The target is an ABC transporter domain-containing protein, possibly a single domain of it.

Target sequence: MSVLAAEHLHLTFPKQIVPVLQDINLKIAEGSLTVILGESGCGKTTLLNILAGFQAPSLGRITLDHEVVTAPDARRAVVFQDHALLPWLNVSENIGFALQLKGLKAQEIQQQVDAILKIVGLSHVAQANIWELSGGMKQRVGIARALISHAAFILLDEPFAALDAFTRETMQQLVLDLWIEQNKSFFLITHEIEEALLLSNQLVLMTARPGKIVETLKLDFADRYNQGESIRAIKSDPKFIQLREQLFERLRVQKQAGHEVAV

Starting nanobody, numbered sequentially along the chain: DVQLVESGGGLVQAGGSLGLSCAASGTQDEFNFRGWYRQAPGKQREMVATSFDDDSAHYADSAKGRFTISRDNAKNTVYLQMNSLKPEDTAVYYCNYFVVFANLGFAMYWGQGTQVTVSS

Predicted structure:
């Protein structure tokens, strides 16, 4: 069972006094749902980039199964907020593009793409142009590209921030279904409190300036979904509502404190 | 990290020519695609030309025969030569570098854009 870990991570950009990240320690177990919640500018995206191997830390390290990793590799797949779909390629071609670059034969690629399209519920648009898709469908294509890698860890950078509320909930349900059915590990960053509560069994709270982990919560809402409880019922639970309100107040206070320090 | 610097935009008369360049700097020096997009006022950003690793190119229909994309891998620079310019070519032109990482993530890097204005 794989573990992706950040060990004593620091990041300070040249000529800056306040670190972007200060002493980040985090373990992401295979099969987990880990969410980073914090204010804009708290270093969430920077942390994701370091975990993905796009950015080197100033101090500390990233390990995968206790081995230091410093670059992107196939064990981790990334989905960005801007899904980065190629407009000259149709849906199937976008999903299978990385396999084409690896030199797989067209029939092999099509078989894998067809399977992934079924999983993400896009078989009916396999030949559609990207501009014909809704925002939610475009995100499903981006997730499908990540799934075709068979990576154990999927890292998502605010994947649903630009979507309307109904579409966002549908996409959140997709993530839960993939976690259950495909046994995938998800690491997601968000500033959306309900999303963080719903999509995590490990919720990590970060402050800004410097970016630090201030608390880690163990939650069971995703497990309740897995046991058959509807998302609507989970969100209506007084425990969920109370946590949402508590987290809202904590983020509001943190935003005020961060502005005072940055002056 | 990757920074893209565009140059070569400006004002030109219809029928004229303009050459754009975009240099990339940073820790990433291999990309699967390098290209140009444009966005006219009130319109969506559209692909103009894309250069592939094997030196082949793909052009939008509006650019075929008039625009030529090329690159200098040693300088990590992509060029767009625009000939026979028309007023409808007026737009902000963005260079775009694209990479597929080993983790099968994709990144698209964008420049700040350079204005091209074609007067009638």
């Amino acid at each position: 069972m794989s573990v992706l870990a950040a060990e004593h991570l620091h990041l300070t950009f040249p000529k800056q006094i306040v670190p972007v990240l200060q002493d980040i320690n985090l373990k992401i177990a295979e099969g987990s749902l880990t969410v980073i919640l914090g204010e804009s500018g708290c270093g969430k995206t920077t942390l994701l980039n370091i975990l993905a191997g796009f950015q080197a830390p100033s101090l500390g390290r990233i390990t995968l199964d206790h081995e230091v990793v410093t670059a992107p590799d196939a064990r981790r797949a990334v989905v960005f907020q801007d899904h980065a779909l190629l407009p000259w390629l149709n849906v199937s071609e976008n999903i299978g593009f990385a396999l084409q670059l690896k030199g797989l034969k067209a029939q092999e690629i099509q078989q894998q793409v067809d399977a992934i399209l079924k999983i993400v519920g896009l078989s009916h648009v396999a030949q559609a142009n990207i501009w014909e898709l809704s925002g939610g469908m475009k995100q499903r294509v981006g997730i499908a590209r990540a799934l075709i890698s068979h990576a154990a860890f999927i890292l998502l950078d605010e994947p649903f921030a630009a979507l309307d509320a109904f579409t966002r909930e549908t996409m959140q349900q997709l993530v839960l279904d993939l976690w259950i059915e495909q046994n995938k590990s998800f690491f997601l960053i968000t500033h959306e409190i309900e999303e963080a509560l719903l999509l995590s069994n490990q919720l990590v709270l970060m402050t800004a300036r410097p970016g630090k982990i201030v608390e880690t919560l163990k939650l069971d809402f995703a497990d309740r979904y897995n046991q058959g409880e509807s998302i609507r019922a989970i969100k209506s639970d007084p425990k969920f509502i109370q946590l949402r309100e508590q987290l809202f107040e904590r983020l509001r206070v943190q935003k005020q404190a961060g502005h005072e320090v940055a002056v | 990290d990757v920074q893209l610097v565009e140059s070569g935009g400006g004002l030109v008369q219809a029928g004229g020519s303009l050459g754009l360049s975009c240099a990339a700097s940073g820790t990433q020096d291999e990309f699967n695609f390098r290209g140009w997009y444009r966005q006219a006022p009130g319109k969506q950003r559209e692909m103009v030309a894309t250069s592939f690793d094997d030196d082949s190119a793909h052009y939008a229909d509006s650019a075929k025969g008039r625009f030529t994309i090329s690159r200098d891998n040693a300088k990590n620079t992509v060029y767009l030569q625009m000939n026979s310019l028309k007023p409808e070519d007026t737009a902000v032109y963005y260079c775009n570098y694209f990479v597929v990482f080993a983790n099968l993530g994709f990144a698209m890097y964008w420049g700040q854009g350079t204005q091209v204005t074609v007067s009638s």

All structures and binding changes described here are computational predictions, and none has been checked by measurement.

Variant 1 carries V100N in the binder's CDR3 and is predicted to bind more weakly than the starting design, which remains the parent. A hydrophobic side chain becomes a polar amide, but neither design can be placed reliably on the target, so the comparison is uncertain.

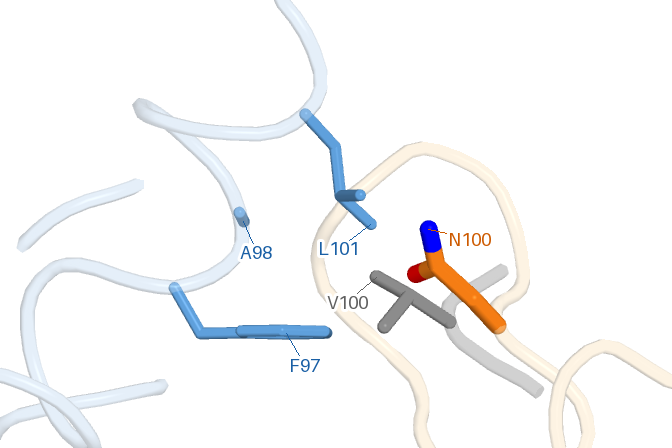
V100N is shown with target F97, A98 and L101, with the old side chain gray, the new one orange and target residues blue. In every panel, a dashed line is a polar contact in that particular model; the description keeps to bonds found in a majority of the models.

Variant 2, G105R in CDR3, is also predicted to bind worse and is dropped. Arginine adds bulk and positive charge where glycine allowed backbone flexibility. With both binding modes uncertain, no contact explains the result.

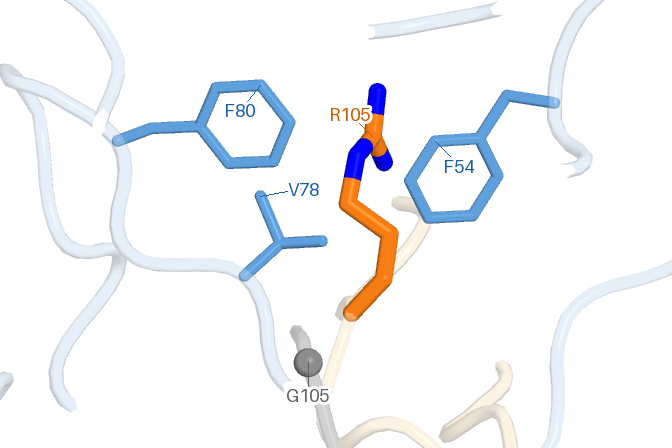
G105R is shown with target F54, V78 and F80.

Combining F33L in CDR1, T50N in CDR2 and F101Y in CDR3, variant 3 is predicted to diminish binding. Its placement is again unreliable, and the three effects cannot be separated. The parent is unchanged.

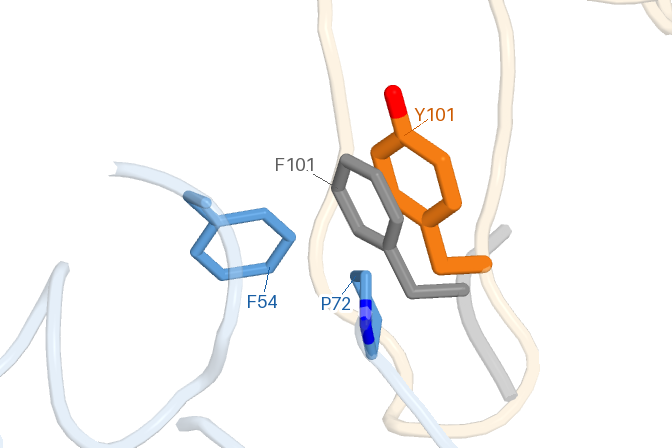
F101Y is shown with target F54 and P72.

Variant 4 joins F33L to the CDR3 replacements A102V and G105N and is predicted to bind more weakly. It removes an aromatic ring and enlarges two small residues without yielding a credible complex, and it is discarded.

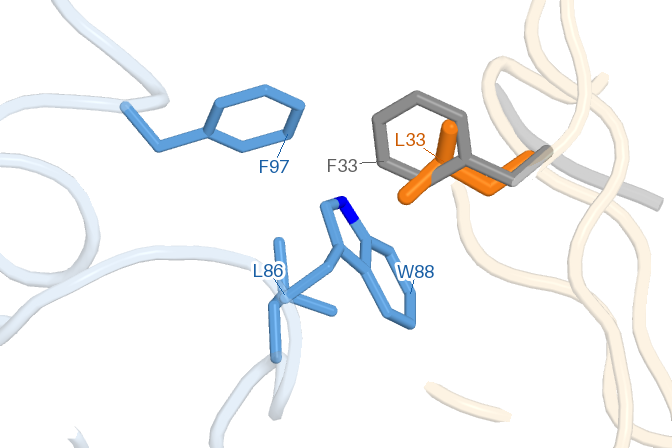
F33L is shown with target L86, W88 and F97.

With N32L, T50Y and F98N, one replacement in each CDR, variant 5 is predicted to bind worse. The model still settles on no dependable orientation, so the cause is unclear and the parent stays.

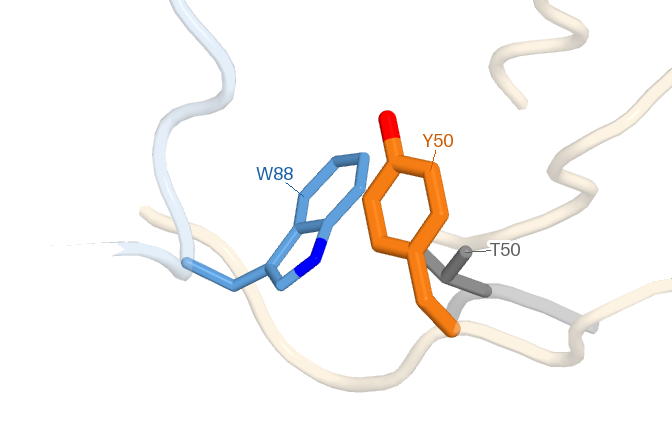
T50Y is shown with target W88.

Variant 6 carries F98N alone and is likewise predicted to diminish binding. Losing hydrophobic surface in CDR3 may be unfavorable, although no reliable structure supports that inference. The starting design remains the parent.

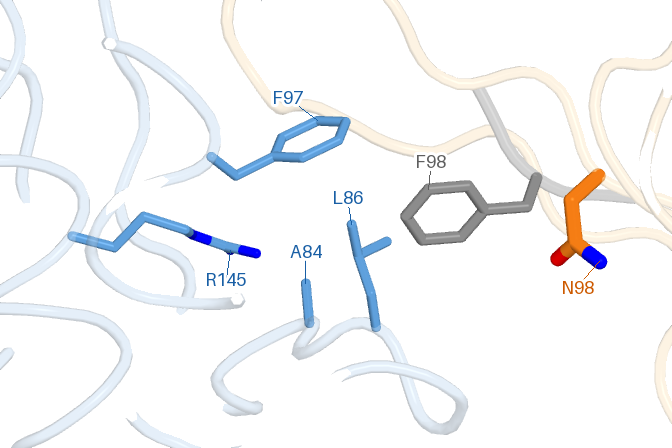
F98N is shown with target A84, L86, F97 and R145.

Variant 7 combines H58Y in CDR2 with V100I and A107L in CDR3 and is predicted to bind more tightly, becoming the parent. A credible complex now emerges. Binder Y58 rests against target loop residue W88, I100 against target helix residue F97, and L107 against target strand residue F80. Each new side chain offers more nonpolar surface to an aromatic partner, which plausibly anchors the binder, although their individual contributions are unknown.

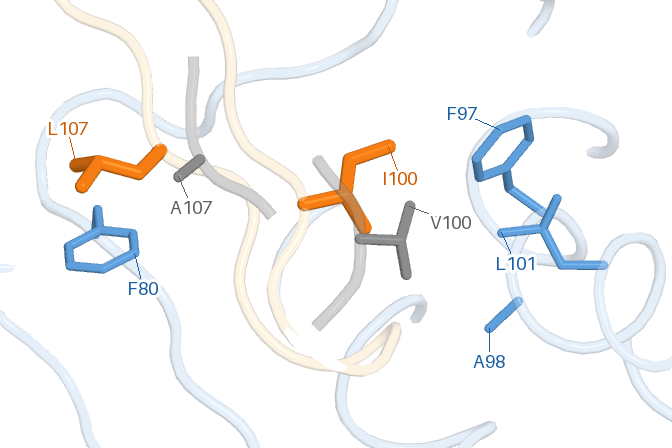
V100I and A107L are shown with target F80, F97, A98 and L101.

In variant 8, F101Y leaves predicted binding essentially unchanged and is not retained. Both rings lie against target loop residues F54 and P72, and the added hydroxyl finds no evident partner.

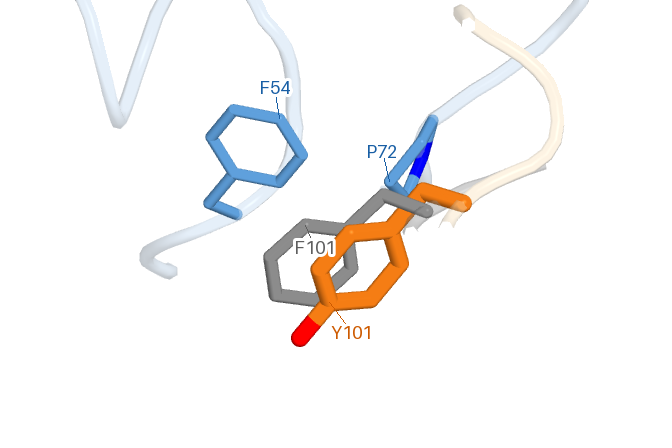
F101Y is shown with target F54 and P72.

Variant 9 pairs G105Q with F106P in CDR3 and is predicted to boost binding, so both are carried forward. Binder G105 only grazed target F54, V78 and F80, whereas Q105 contacts target A77 and hydrogen-bonds to the backbone of V78 in the same strand. Binder P106 keeps the phenylalanine's contacts with target F97 and R145 and adds L86, while binder L107 gains target F54. The hydrogen bond and a stiffer loop could both contribute.

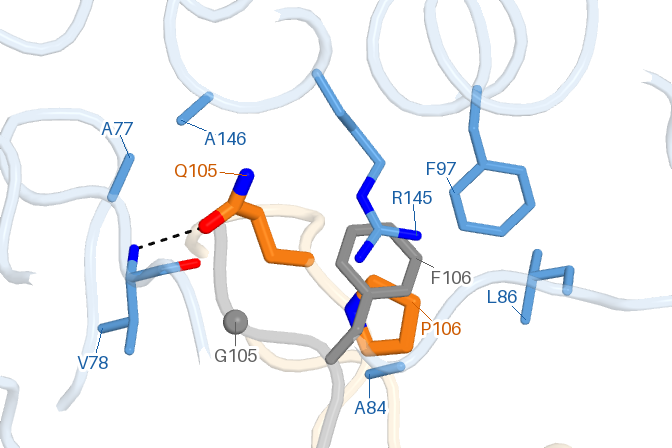
F106P and G105Q are shown with target A77, V78, A84, L86, F97, R145 and A146.

Variant 10, L104G in CDR3, is predicted to bind better and becomes the parent. The leucine lay against target A98 and K102, while glycine merely brushes target F97, A98 and L101. Binder P106 also loses target L86, but binder N103 gains a hydrogen bond to the backbone of target D73. Removing the side chain may let the loop adopt a conformation worth more than the lost packing.

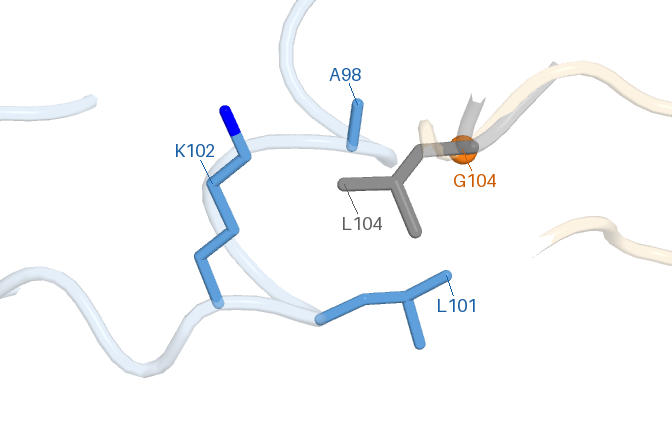
L104G is shown with target A98, L101 and K102.

With G104T, Q105I and M108Y in CDR3, variant 11 is predicted to bind much more weakly and is dropped. The binder shifts on the target. Its T104 meets target A74 and S149, and I105 contacts target F54 and V78 but lacks glutamine's hydrogen bond. Binder Y108 keeps methionine's contact with target A84, loses D82 and hydrogen-bonds to the backbone of L85. Binder I100 and N103 reach target L101, but N103 leaves target D73 entirely. The new contacts apparently fail to offset the lost backbone bonds to target D73 and V78.

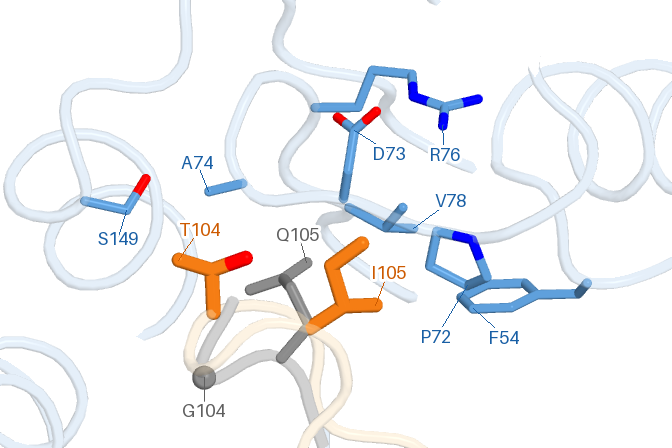
Q105I and G104T are shown with target F54, P72, D73, A74, R76, V78 and S149.

Variant 12 carries F52M in CDR2 with I100L and F101K in CDR3 and is predicted to bind far worse, leaving the parent in place. In the parent, binder F52 contacts target W88, I100 contacts target F97, and F101 covers target F54 and P72. The variant has no reliable binding mode. Removing two rings and bringing a charge to a nonpolar patch may be responsible, but no replacement is isolated.

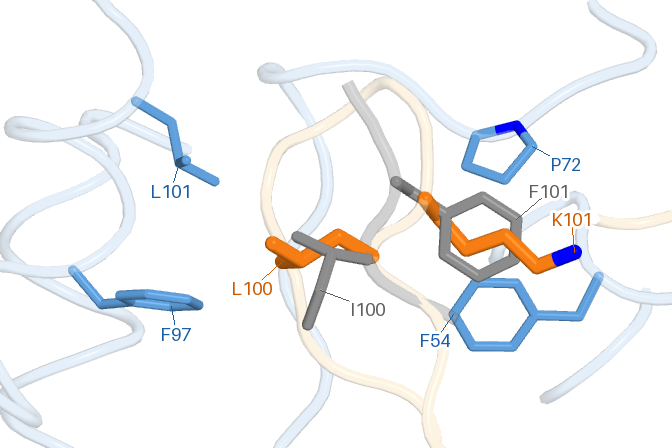
I100L and F101K are shown with target F54, P72, F97 and L101.

Variant 13, with F33I, Y58R and G104V, is predicted to diminish binding sharply and is discarded. Binder F33 had contacted target W88 and F97, and Y58 had also contacted W88, but the complex is no longer modelled with confidence. Two aromatic partners of the tryptophan are gone, and a branched side chain at binder position 104 may also hinder the loop conformation that glycine permits.

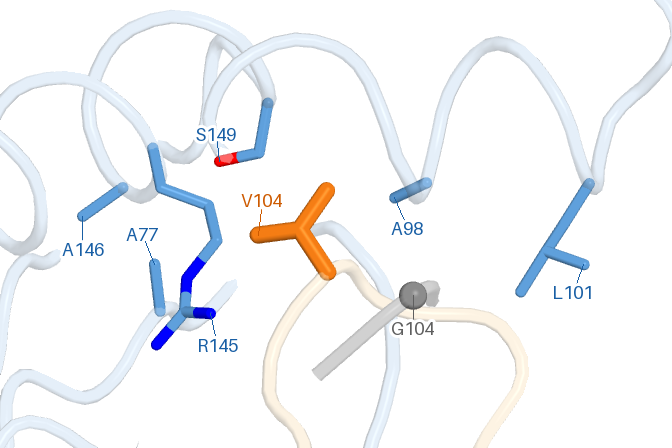
G104V is shown with target A77, A98, L101, R145, A146 and S149.

M108Q alone, in variant 14, is predicted to bind more tightly and is carried forward. Methionine lay against target D82 and A84. Glutamine keeps the A84 contact and hydrogen-bonds to D82, probably suiting that carboxylate better than a nonpolar side chain does. Binder framework residue Y37 also gains contact with target P87.

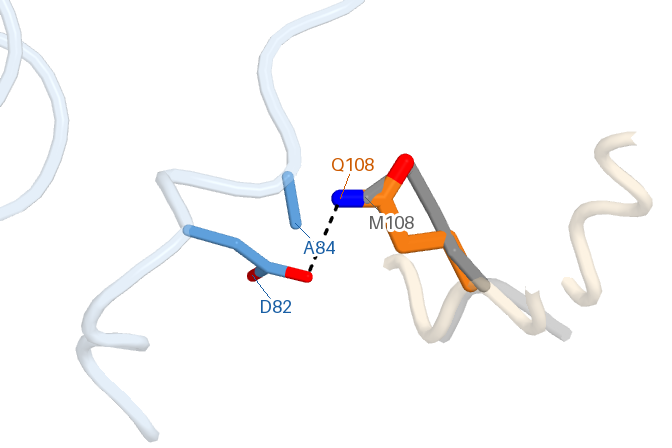
M108Q is shown with target D82 and A84.

Variant 15, F101V, is predicted to bind about as well as the parent, which is kept. Valine still reaches target F54 and P72. Binder N103 gains a hydrogen bond to the backbone of target R76 and P106 regains target L86, while binder Q105 loses target F54. Together with F101Y, this suggests that binder position 101 can supply its nonpolar contact with or without a ring.

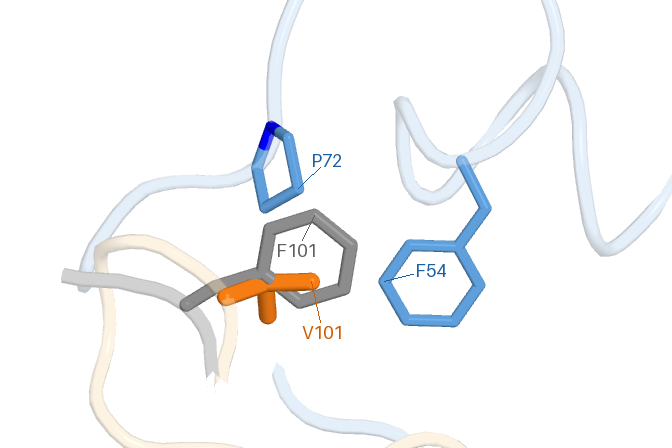
F101V is shown with target F54 and P72.

Variant 16 combines I100F, F101L and Q105Y and is predicted to bind much worse, so it is dropped. Binder F100 extends from target F97 to L86 and L101, and binder F33 gains target L86. However, binder L101 loses target P72, and Y105 retains target F54 but loses both the packing and the hydrogen bond to V78. The hydrogen bonds from binder N103 to target D73 and from Q108 to target D82 disappear, as does binder L107's contact with target F80. The larger rings may displace CDR3 from these anchors.

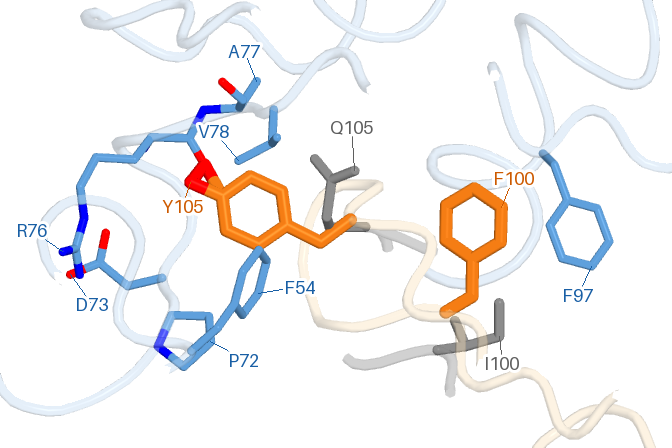
Q105Y and I100F are shown with target F54, P72, D73, R76, A77, V78 and F97.

With F98I, A102S and Q108F in CDR3, variant 17 is predicted to bind better and becomes the parent. Binder F98 lay against target A84 and L86, whereas I98 only skims target L86 and W88. Binder F108 gives up the hydrogen bond to target D82 and covers A84 and L86. Binder S102 lightly touches target P72, where alanine had no consistent contact. The smaller residue at position 98 may make room for the ring at 108 to take over the same patch, although the replacements are not tested separately.

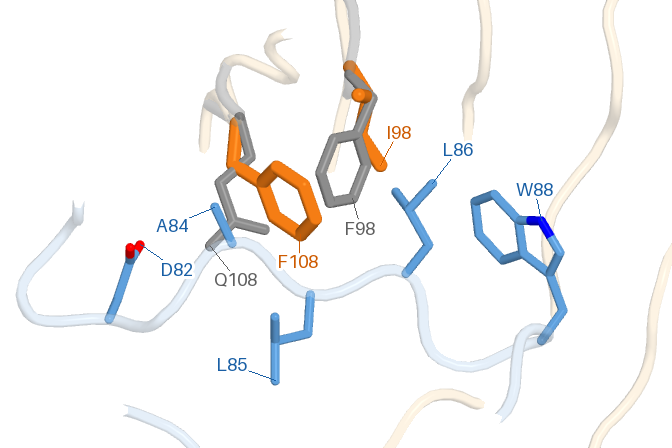
Q108F and F98I are shown with target D82, A84, L85, L86 and W88.

Variant 17 is the best design overall, with a confidently modelled interface and far better predicted binding than the starting nanobody. It carries H58Y, F98I, V100I, A102S, L104G, G105Q, F106P, A107L and M108F.

Final sequence: DVQLVESGGGLVQAGGSLGLSCAASGTQDEFNFRGWYRQAPGKQREMVATSFDDDSAYYADSAKGRFTISRDNAKNTVYLQMNSLKPEDTAVYYCNYIVIFSNGQPLFYWGQGTQVTVSS

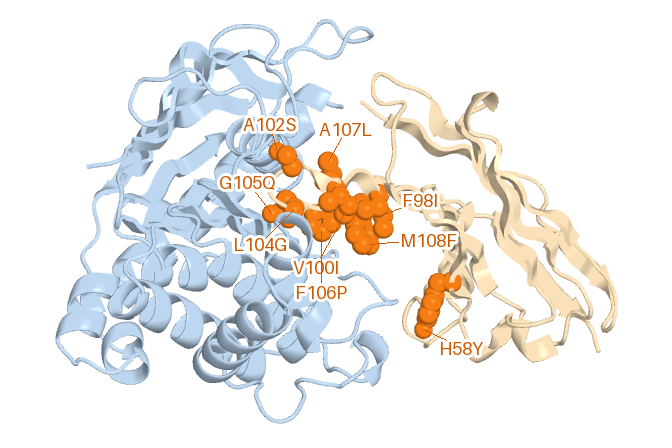
The final complex is shown with the target pale blue, the binder pale orange and side chains differing from the start as orange spheres.

The predictions favor a largely hydrophobic interface held in register by a few hydrogen bonds. Binder F33, T50, F52 and Y58 surround target W88, while framework residues Y37 and M47 cover target P87. In CDR3, aliphatic side chains fit at I100, against target F97, and L107, against target F54 and F80, with P106 resting on target R145. Binder position 101 accepts phenylalanine, tyrosine or valine against target F54 and P72. At position 108, the models favor glutamine bonding to target D82 or, alongside I98 and S102, phenylalanine covering target A84 and L86.

Polar anchoring comes from binder N103 and Q105, which bond to the backbone of target D73 and V78, and from framework W110, which bonds to target D82. Glycine is preferred between the two amides, at position 104. The predictions argue against adding a side chain there, making Q105 hydrophobic, stripping aromatic partners from target W88, or placing positive charges at binder positions 58 and 101. Apart from the comparison of leucine with glycine at 104, these cautions rest on combined replacements, so they apply less certainly to any single change.